Interviewer: The target is the ferredoxin subunit of toluene monooxygenase from Burkholderiales, and the binder is a 64-residue minibinder.

Target sequence: MNCEQAHSADAEWAIASPVPIGDLKFPLRVKIGDETIVIHRTKAGFRAVDRGCPHQGASWTQGDLIMNESMIKCPLHAFTFRLSDGKGVNCPGFRIKVFDVRETDGLLYVRIPKKVVVKDA

Starting design: GFDRMMKLLSIKQMAELPIYIWLEGEEFAEENGLNFDDKDDKEAHRKVMKWMYEKYPKEFKALL

Folding the sequences together gives this model.
Amino acid sequence: MNCEQAHSADAEWAIASPVPIGDLKFPLRVKIGDETIVIHRTKAGFRAVDRGCPHQGASWTQGDLIMNESMIKCPLHAFTFRLSDGKGVNCPGFRIKVFDVRETDGLLYVRIPKKVVVKDA
Amino acid sequence: GFDRMMKLLSIKQMAELPIYIWLEGEEFAEENGLNFDDKDDKEAHRKVMKWMYEKYPKEFKALL
């Protein structure tokens, strides 16, 4: 399997926090498996990104939501990324991870793609 | 001009251009079949950045 897109069956929804959404403070930083994920609450819903800016590592808990909350801006060097796909807007070629988020029964879940490792194939 | 401006500005300084300028540059790239997101496509990057500079020279100069 050569760099194929992961199917939804290879990913799972993980609980972001056992705390109900109404009691959470945002931006919320959580660790799920090996991923550190920052979740922002926006007018259009929840947006989850990885831990920080790829340039200098500033935490996305310190990011500014701009352009009608469609982008997140790094406070150190203004590097800005689209929340829809993680692509750098003012820094072409840079990218952040973005994760699907859903609300179920008052709890927040994040979809974590599973890495497929084939050692014996 | 453009070549001198690009030698004087760092990547960090250019990131401070107003976002609407970057968005218009992205639209220009799409309309012209230029892969602006590919760091190895230096011709595409140069064409898009030059177009942005010619349209918004004051904003580039303000970064210095």
């Amino acid at each position: 399997m050569n760099c194929e897109q992961a199917h939804s069956a290879d990913a799972e929804w993980a609980i972001a926090s056992p705390v109900p959404i109404g009691d959470l403070k945002f931006p919320l930083r959580v660790k799920i498996g090996d991923e550190t994920i920052v979740i922002h609450r926006t007018k259009a819903g929840f947006r989850a990104v990885d831990r920080g800016c790829p340039h200098q590592g500033a935490s996305w808990t310190q990011g500014d939501l701009i352009m009608n909350e469609s982008m997140i801006k790094c406070p150190l060097h203004a590097f800005t990324f689209r929340l829809s796909d993680g692509k750098g807007v003012n820094c072409p070629g840079f990218r952040i991870k973005v994760f699907d988020v859903r609300e179920t029964d008052g709890l927040l879940y994040v979809r974590i793609p599973k890495k497929v490792v084939v050692k014996d194939a | 001009g453009f070549d001198r401006m690009m030698k004087l500005l760092s990547i960090k300084q250019m990131a401070e251009l107003p976002i609407y300028i970057w968005l218009e540059g992205e639209e220009f790239a799409e309309e012209n079949g230029l892969n602006f997101d590919d760091k190895d496509d230096k011709e595409a990057h140069r064409k898009v950045m030059k177009w942005m500079y010619e349209k918004y020279p004051k904003e580039f100069k303000a970064l210095l």

How does the starting design sit?

Designer: On the binder's second helix, Ile11 and Ala15 rest on the target's Phe79, Lys12 meets His77, and Ala15 makes a backbone hydrogen bond to Asn90. From the third helix, Ile19, Trp22 and Leu23 cover a patch including the target's Met71, Val89, Asn90 and Pro92, while Glu26 forms a salt bridge with Arg82. In a binder loop, Phe36 and Lys39 touch the target's Pro92 and Gly93. All the structures and binding effects here are computed, not measured.

Interviewer: Each trial starts from the best design so far. Do L23F and D37E improve affinity?

Designer: No, predicted affinity drops. The binder's Leu23, in the third helix, lies against the target's Met71 and Val89, and its loop residue Asp37 grazes Lys87, Pro92 and Gly93. Both replacements are larger, but the variant has no reliable pose to show whether either crowds the site.

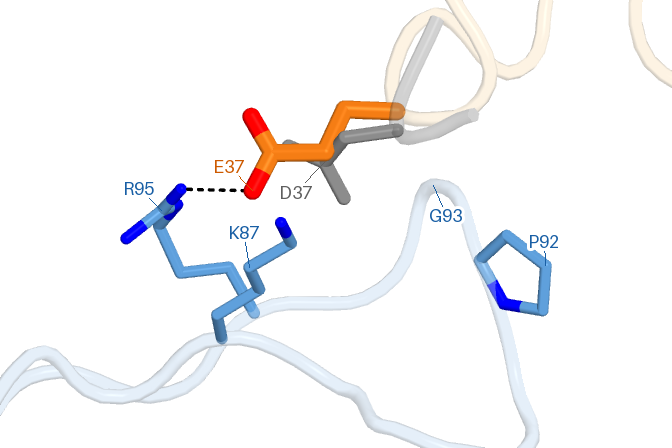
D37E near the target's Lys87, Pro92, Gly93 and Arg95, with the old side chain gray, the new one orange and target residues blue. Only one of the repeated predictions is pictured each time, with dashes for its possible hydrogen bonds; the text goes by what most predictions agree on, which may be fewer bonds.

Interviewer: Is the effect of I11L with K12Q positive, negative or null?

Designer: Positive, by prediction, so both are kept. Leu11 touches the target's Phe79 more lightly than isoleucine does, but Gln12 reaches His55 as well as His77. The binder's Asp37 also settles against Lys87 and gains a salt bridge to Arg95. Either gain could matter.

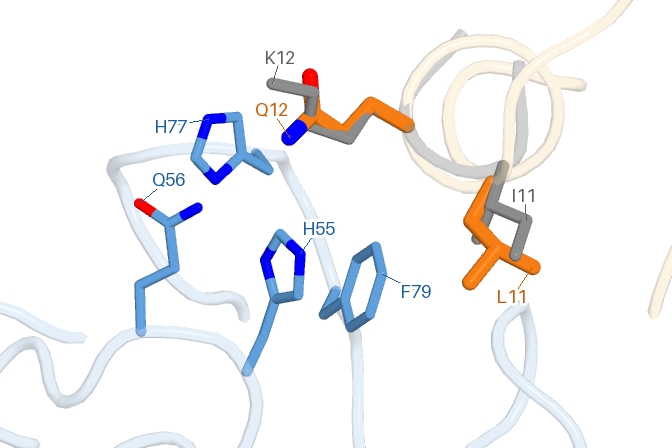
K12Q and I11L beside the target's His55, Gln56, His77 and Phe79.

Interviewer: Do L23D and D37M improve or worsen binding?

Designer: They worsen predicted binding sharply, and no dependable pose emerges. Aspartate puts a charge where Leu23 skims the target's nonpolar Met67, Met71 and Val89, and methionine cannot keep Asp37's salt bridge to Arg95.

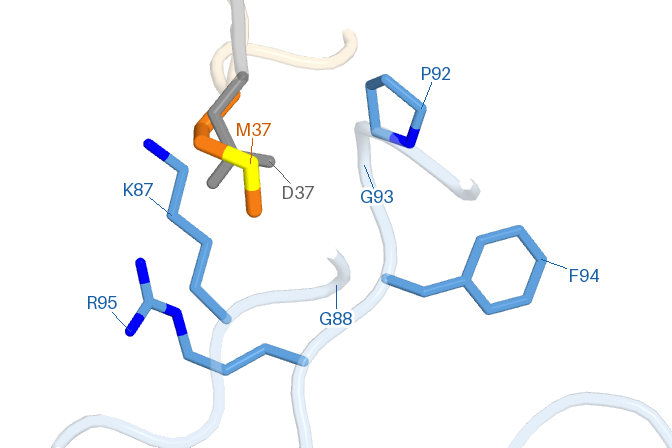
D37M among the target's Lys87, Pro92, Gly93 and Arg95.

Interviewer: True or false: I19M with L23W would favor binding.

Designer: False; they are predicted to disfavor it strongly. The binder's Ile19 nestles among the target's Met67, Met71, Thr80, Val89 and Asn90, with Leu23 a helical turn away. A longer chain and a bulky ring may overfill that patch, though the placement is too uncertain to tell.

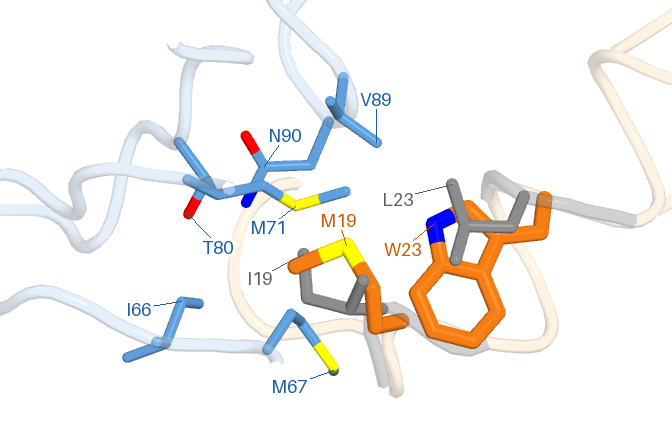
I19M and L23W facing the target's Met67, Met71, Thr80, Val89 and Asn90.

Interviewer: Does affinity improve with L11M and L23A?

Designer: No, computed affinity falls. Met11 sits more firmly on the target's Phe79 than leucine does, but Ala23 loses Leu23's light touch on Met67, Met71 and Val89. Leucine's size may suit that spot, although the methionine could share the blame.

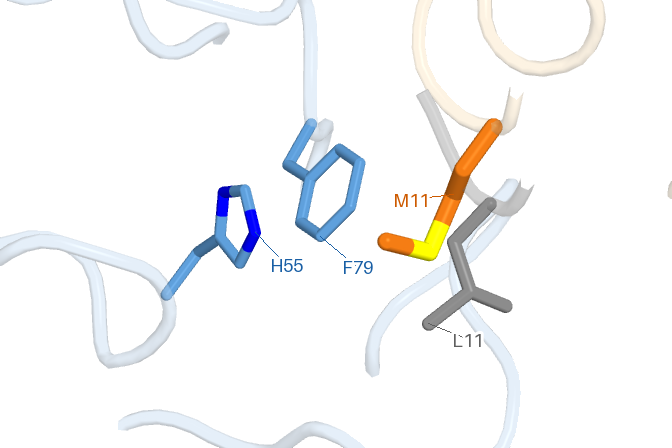
L11M next to the target's His55 and Phe79.

Interviewer: What about I19V with W22I: positive, negative or null?

Designer: Strongly negative in the prediction, with no trustworthy pose. Valine shortens the binder's well-surrounded Ile19, and isoleucine replaces the broad Trp22 ring lying across the target's Val89, Asn90 and Pro92. Both stay hydrophobic, so lost surface or altered shape is the likelier cause.

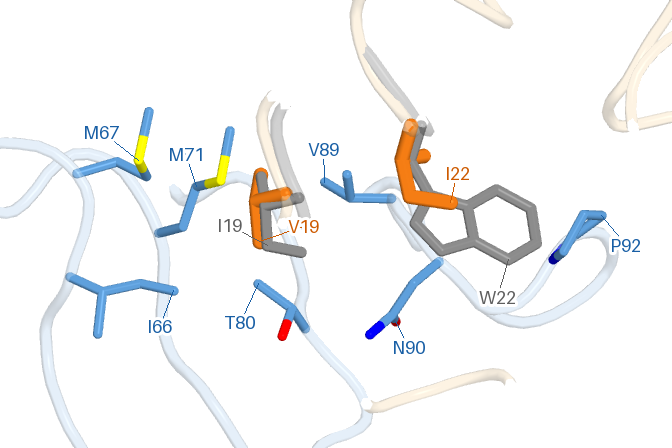
I19V and W22I opposite the target's Met67, Met71, Val89, Asn90 and Pro92.

Interviewer: Do L11F and W22S help or hurt binding?

Designer: They hurt predicted binding badly, and the binder finds no convincing position. Phenylalanine adds bulk where Leu11 brushes the target's Phe79, while small, polar serine cannot cover Val89, Asn90 and Pro92 as Trp22 does. I suspect the missing ring, but it isn't tested alone.

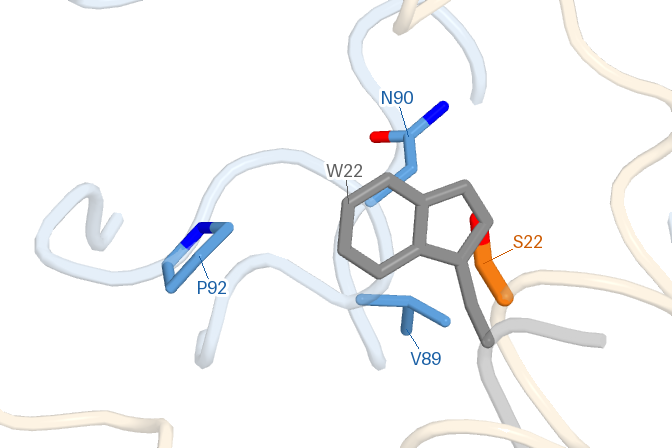
W22S by the target's Val89, Asn90 and Pro92.

Interviewer: True or false: E26Y with F36E would favor binding.

Designer: False; modelled binding is about the same, so neither is kept. Tyr26 gives up the salt bridge to the target's Arg82 but leans on Lys87 and Val89, hydrogen bonding to Val89's backbone. Glu36 trades phenylalanine's contact with Pro92 for a salt bridge to Lys87, which the binder's Asp37 now pairs with too. The exchanges may cancel.

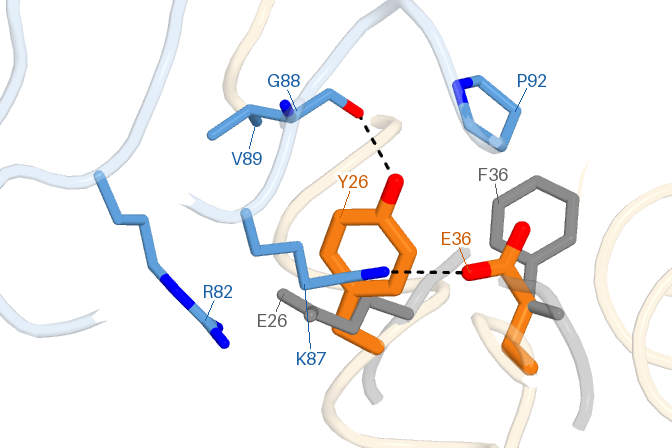
E26Y and F36E with the target's Arg82, Lys87, Val89 and Pro92.

Interviewer: Do M14L and E26L raise affinity?

Designer: Yes, predicted affinity rises, and both carry forward. Position 14, in the second helix, has no lasting target contact either way. Leu26 exchanges the Arg82 salt bridge for nonpolar contact with the target's Val89, while the binder's Asp37 slips off Lys87. Covering a greasy side chain may be worth more than that charge pair, though Leu14 could help by steadying its helix.

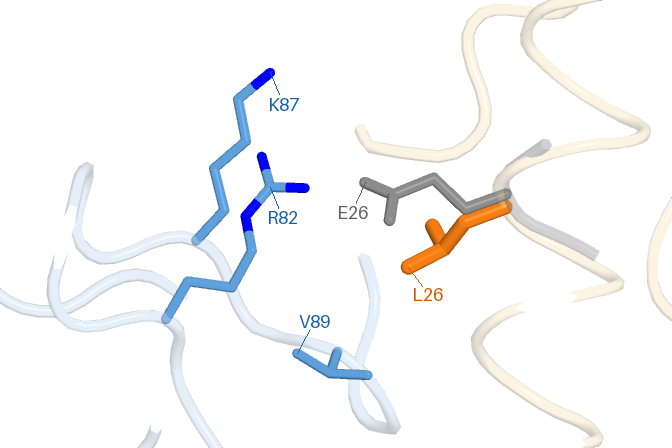
E26L near the target's Arg82, Lys87 and Val89.

Interviewer: Is the effect of Q12K and K42Y positive, negative or null?

Designer: Negative, with a large predicted loss. Lys12 meets the target's His55 and His77 just as glutamine does, position 42 in the fourth helix stays clear of the target, and the binder's Asp37 even regains Lys87. The contacts don't explain this one.

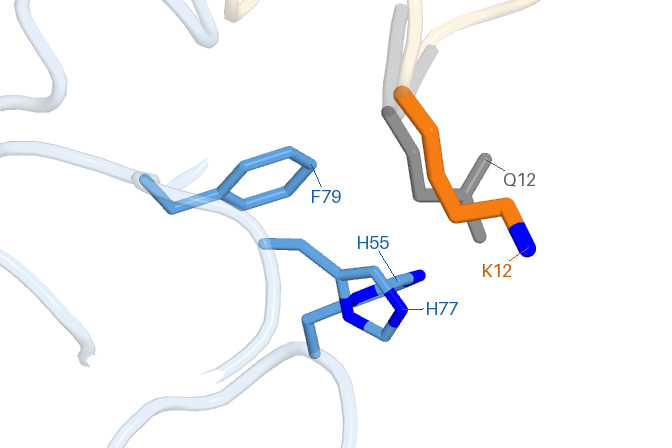
Q12K beside the target's His55, His77 and Phe79.

Interviewer: Do W22Y and H45Q improve or worsen binding?

Designer: They improve it in the prediction, and both stay. Tyr22 keeps the target's Val89 and Asn90, leaves Pro92, and hydrogen bonds to Asn90's backbone. From the fourth helix, Gln45 presses on Pro92, which histidine only grazes, and Met49 joins it. In the binder's loop, Phe36 gains a backbone hydrogen bond to Gly93 and Asp37 returns to Lys87. That apparently outweighs Ile19 leaving Thr80 and Asn90, and Leu23 leaving Val89.

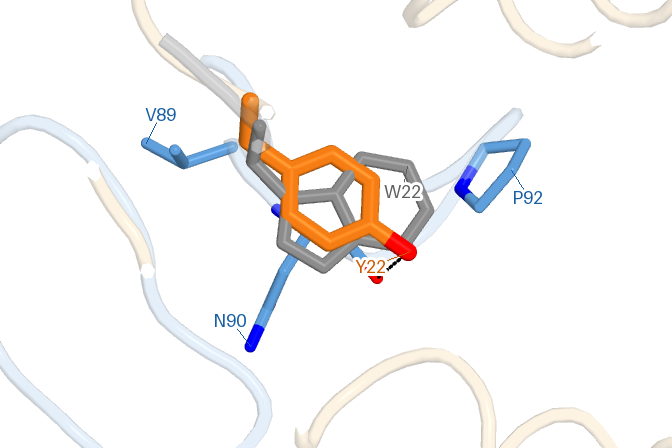
W22Y against the target's Val89, Asn90 and Pro92.

Interviewer: True or false: D37S with K39R would favor binding.

Designer: False; predicted binding is far weaker. Ser37 loses the salt bridge to the target's Arg95 and only skims Lys87 and nearby loop residues, while Arg39 touches Gly93 as lysine does. The binder's Leu23 gains Met71, but Met49 loses Pro92. The missing charge pair seems the likeliest cause.

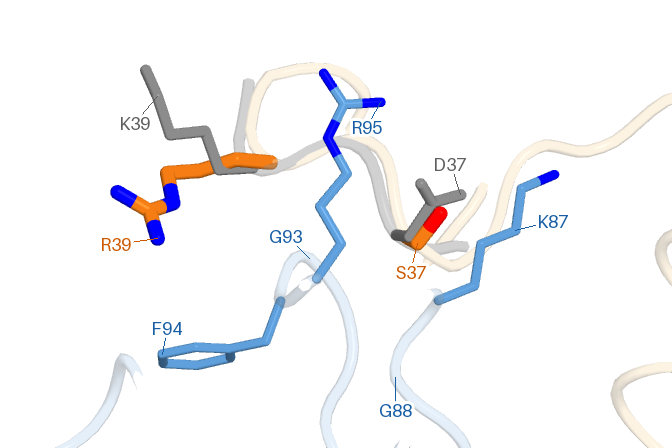
D37S and K39R along the target's Lys87, Gly93, Phe94 and Arg95.

Interviewer: Is affinity improved by E16K and Q45E?

Designer: No, computed affinity drops steeply, leaving no credible pose. The binder's Glu16, in the second helix, has no stable target contact, so reversing its charge might act indirectly. Glu45 would put a charge against the target's nonpolar Pro92, where neutral glutamine sits. Either could be responsible.

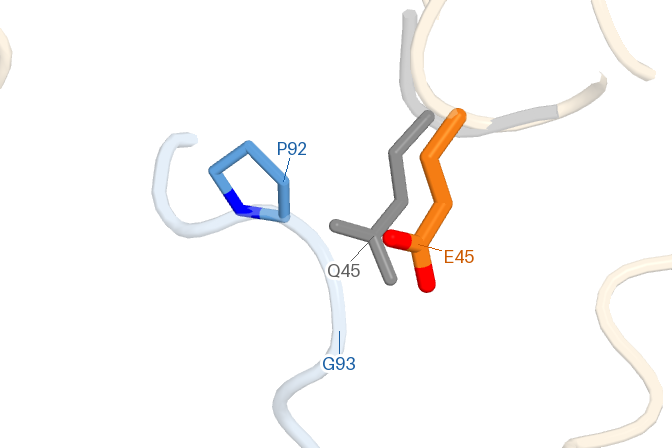
Q45E near the target's Pro92 and Gly93, with the variant laid onto the earlier design's pose.

Interviewer: R4K with Y22W: positive, negative or null?

Designer: Essentially null, as modelled, so neither is adopted. Position 4, in the first helix, stays off the target. Trp22 swaps tyrosine's hydrogen bond for renewed contact with the target's Pro92, while the binder's Ala15 and Leu23 pick up Asn90 and Met71. Either ring seems to serve, hinting that the earlier gain owes more to H45Q.

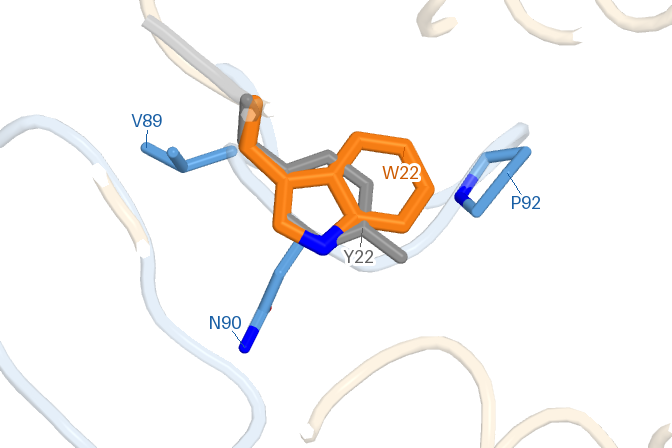
Y22W over the target's Val89, Asn90 and Pro92.

Interviewer: Do D37I and M49L strengthen or weaken binding?

Designer: They weaken predicted binding greatly. Ile37 keeps the target's Lys87 and makes a backbone hydrogen bond to Gly93, but cannot pair with Arg95, and Leu49 falls away from Pro92. The binder's Tyr22 and Phe36 lose their hydrogen bonds too. Ile19's recovery of Thr80 and Asn90 apparently doesn't compensate.

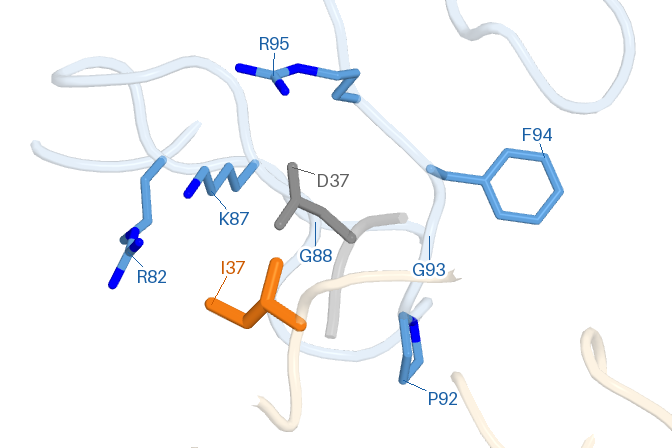
D37I amid the target's Lys87, Pro92, Gly93 and Arg95.

Interviewer: True or false: A15P with Y22F would favor binding.

Designer: True, according to the prediction, and both are retained. Pro15 gives up alanine's backbone hydrogen bond to the target's Asn90, but its ring fits against Ala78, Phe79 and Asn90. Phe22 still covers Val89 and Asn90 without tyrosine's hydrogen bond, and the binder's Leu14 now reaches Pro92. Closer packing seems to repay both lost bonds.

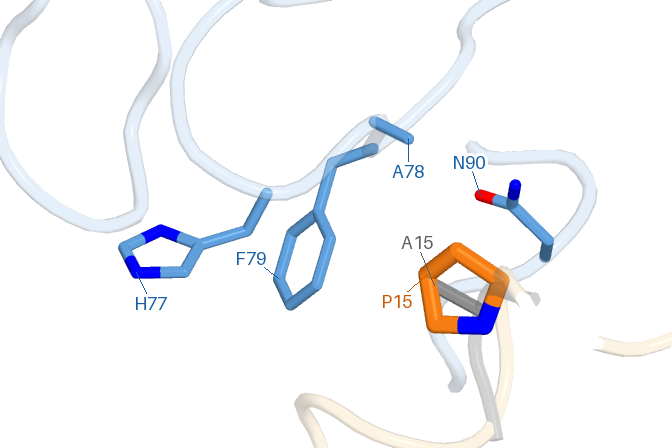
A15P beside the target's His77, Ala78, Phe79 and Asn90.

Interviewer: Do E30A and D37T increase affinity?

Designer: No, predicted affinity falls a long way, and the pose becomes unreliable. In the best design so far, the third helix's Glu30 pairs with the target's Arg82, and Asp37 with Arg95. Neither alanine nor threonine can form those salt bridges, which plausibly explains the loss.

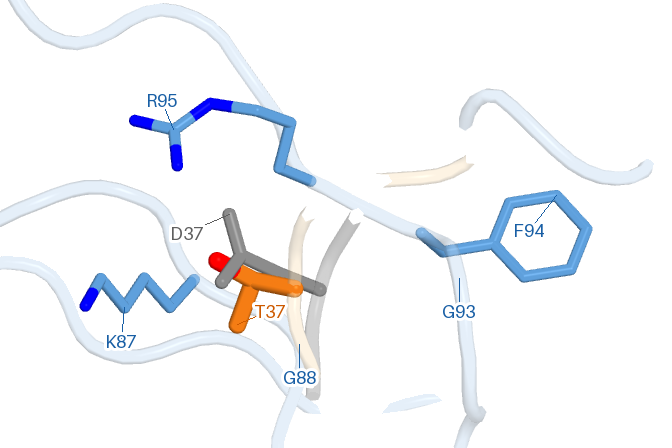
D37T near the target's Lys87, Gly93 and Arg95, with the variant laid onto the earlier design's pose.

Interviewer: Which design is best overall?

Designer: The one reached with A15P and Y22F. Relative to the start it carries I11L, K12Q, M14L, A15P, W22F, E26L and H45Q, and it is predicted to bind far better, with a confidently modelled interface.

Final design: GFDRMMKLLSLQQLPELPIYIFLEGLEFAEENGLNFDDKDDKEAQRKVMKWMYEKYPKEFKALL

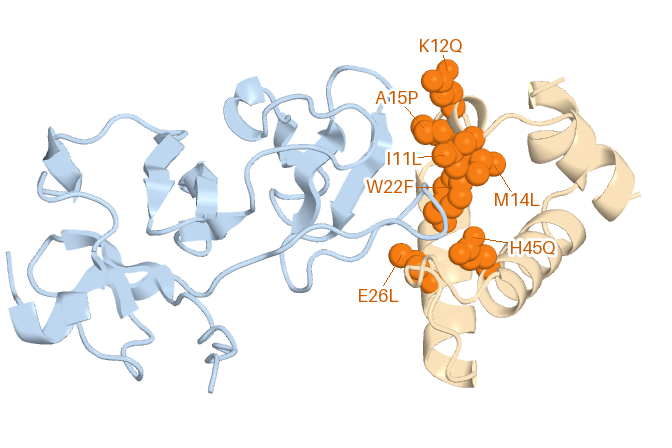
The whole final complex, with the target pale blue, the binder pale orange and side chains that differ from the start as orange spheres.

Interviewer: What does this target want from a binder?

Designer: The predictions favor mostly nonpolar cover for the target's Val89 to Pro92 loop. The binder's Ile19, Leu26 and an aromatic ring at 22 meet Val89, while Leu14, Phe36, Met49 and neutral Gln45 surround Pro92. Nearby, Leu11 lies on the target's Phe79 and Phe94, compact Pro15 on Ala78, Phe79 and Asn90, and polar Gln12 against His55 and His77. Acidic side chains at binder positions 30 and 37 answer the target's Arg82 and Arg95.

Substitutions come in pairs here, so individual credit is uncertain. Still, the predictions argue against removing the ring at 22, replacing Ile19 or Leu23, or putting a negative charge at 45. Above all they favor keeping Asp37: every variant that replaces it fares worse, even the one with glutamate.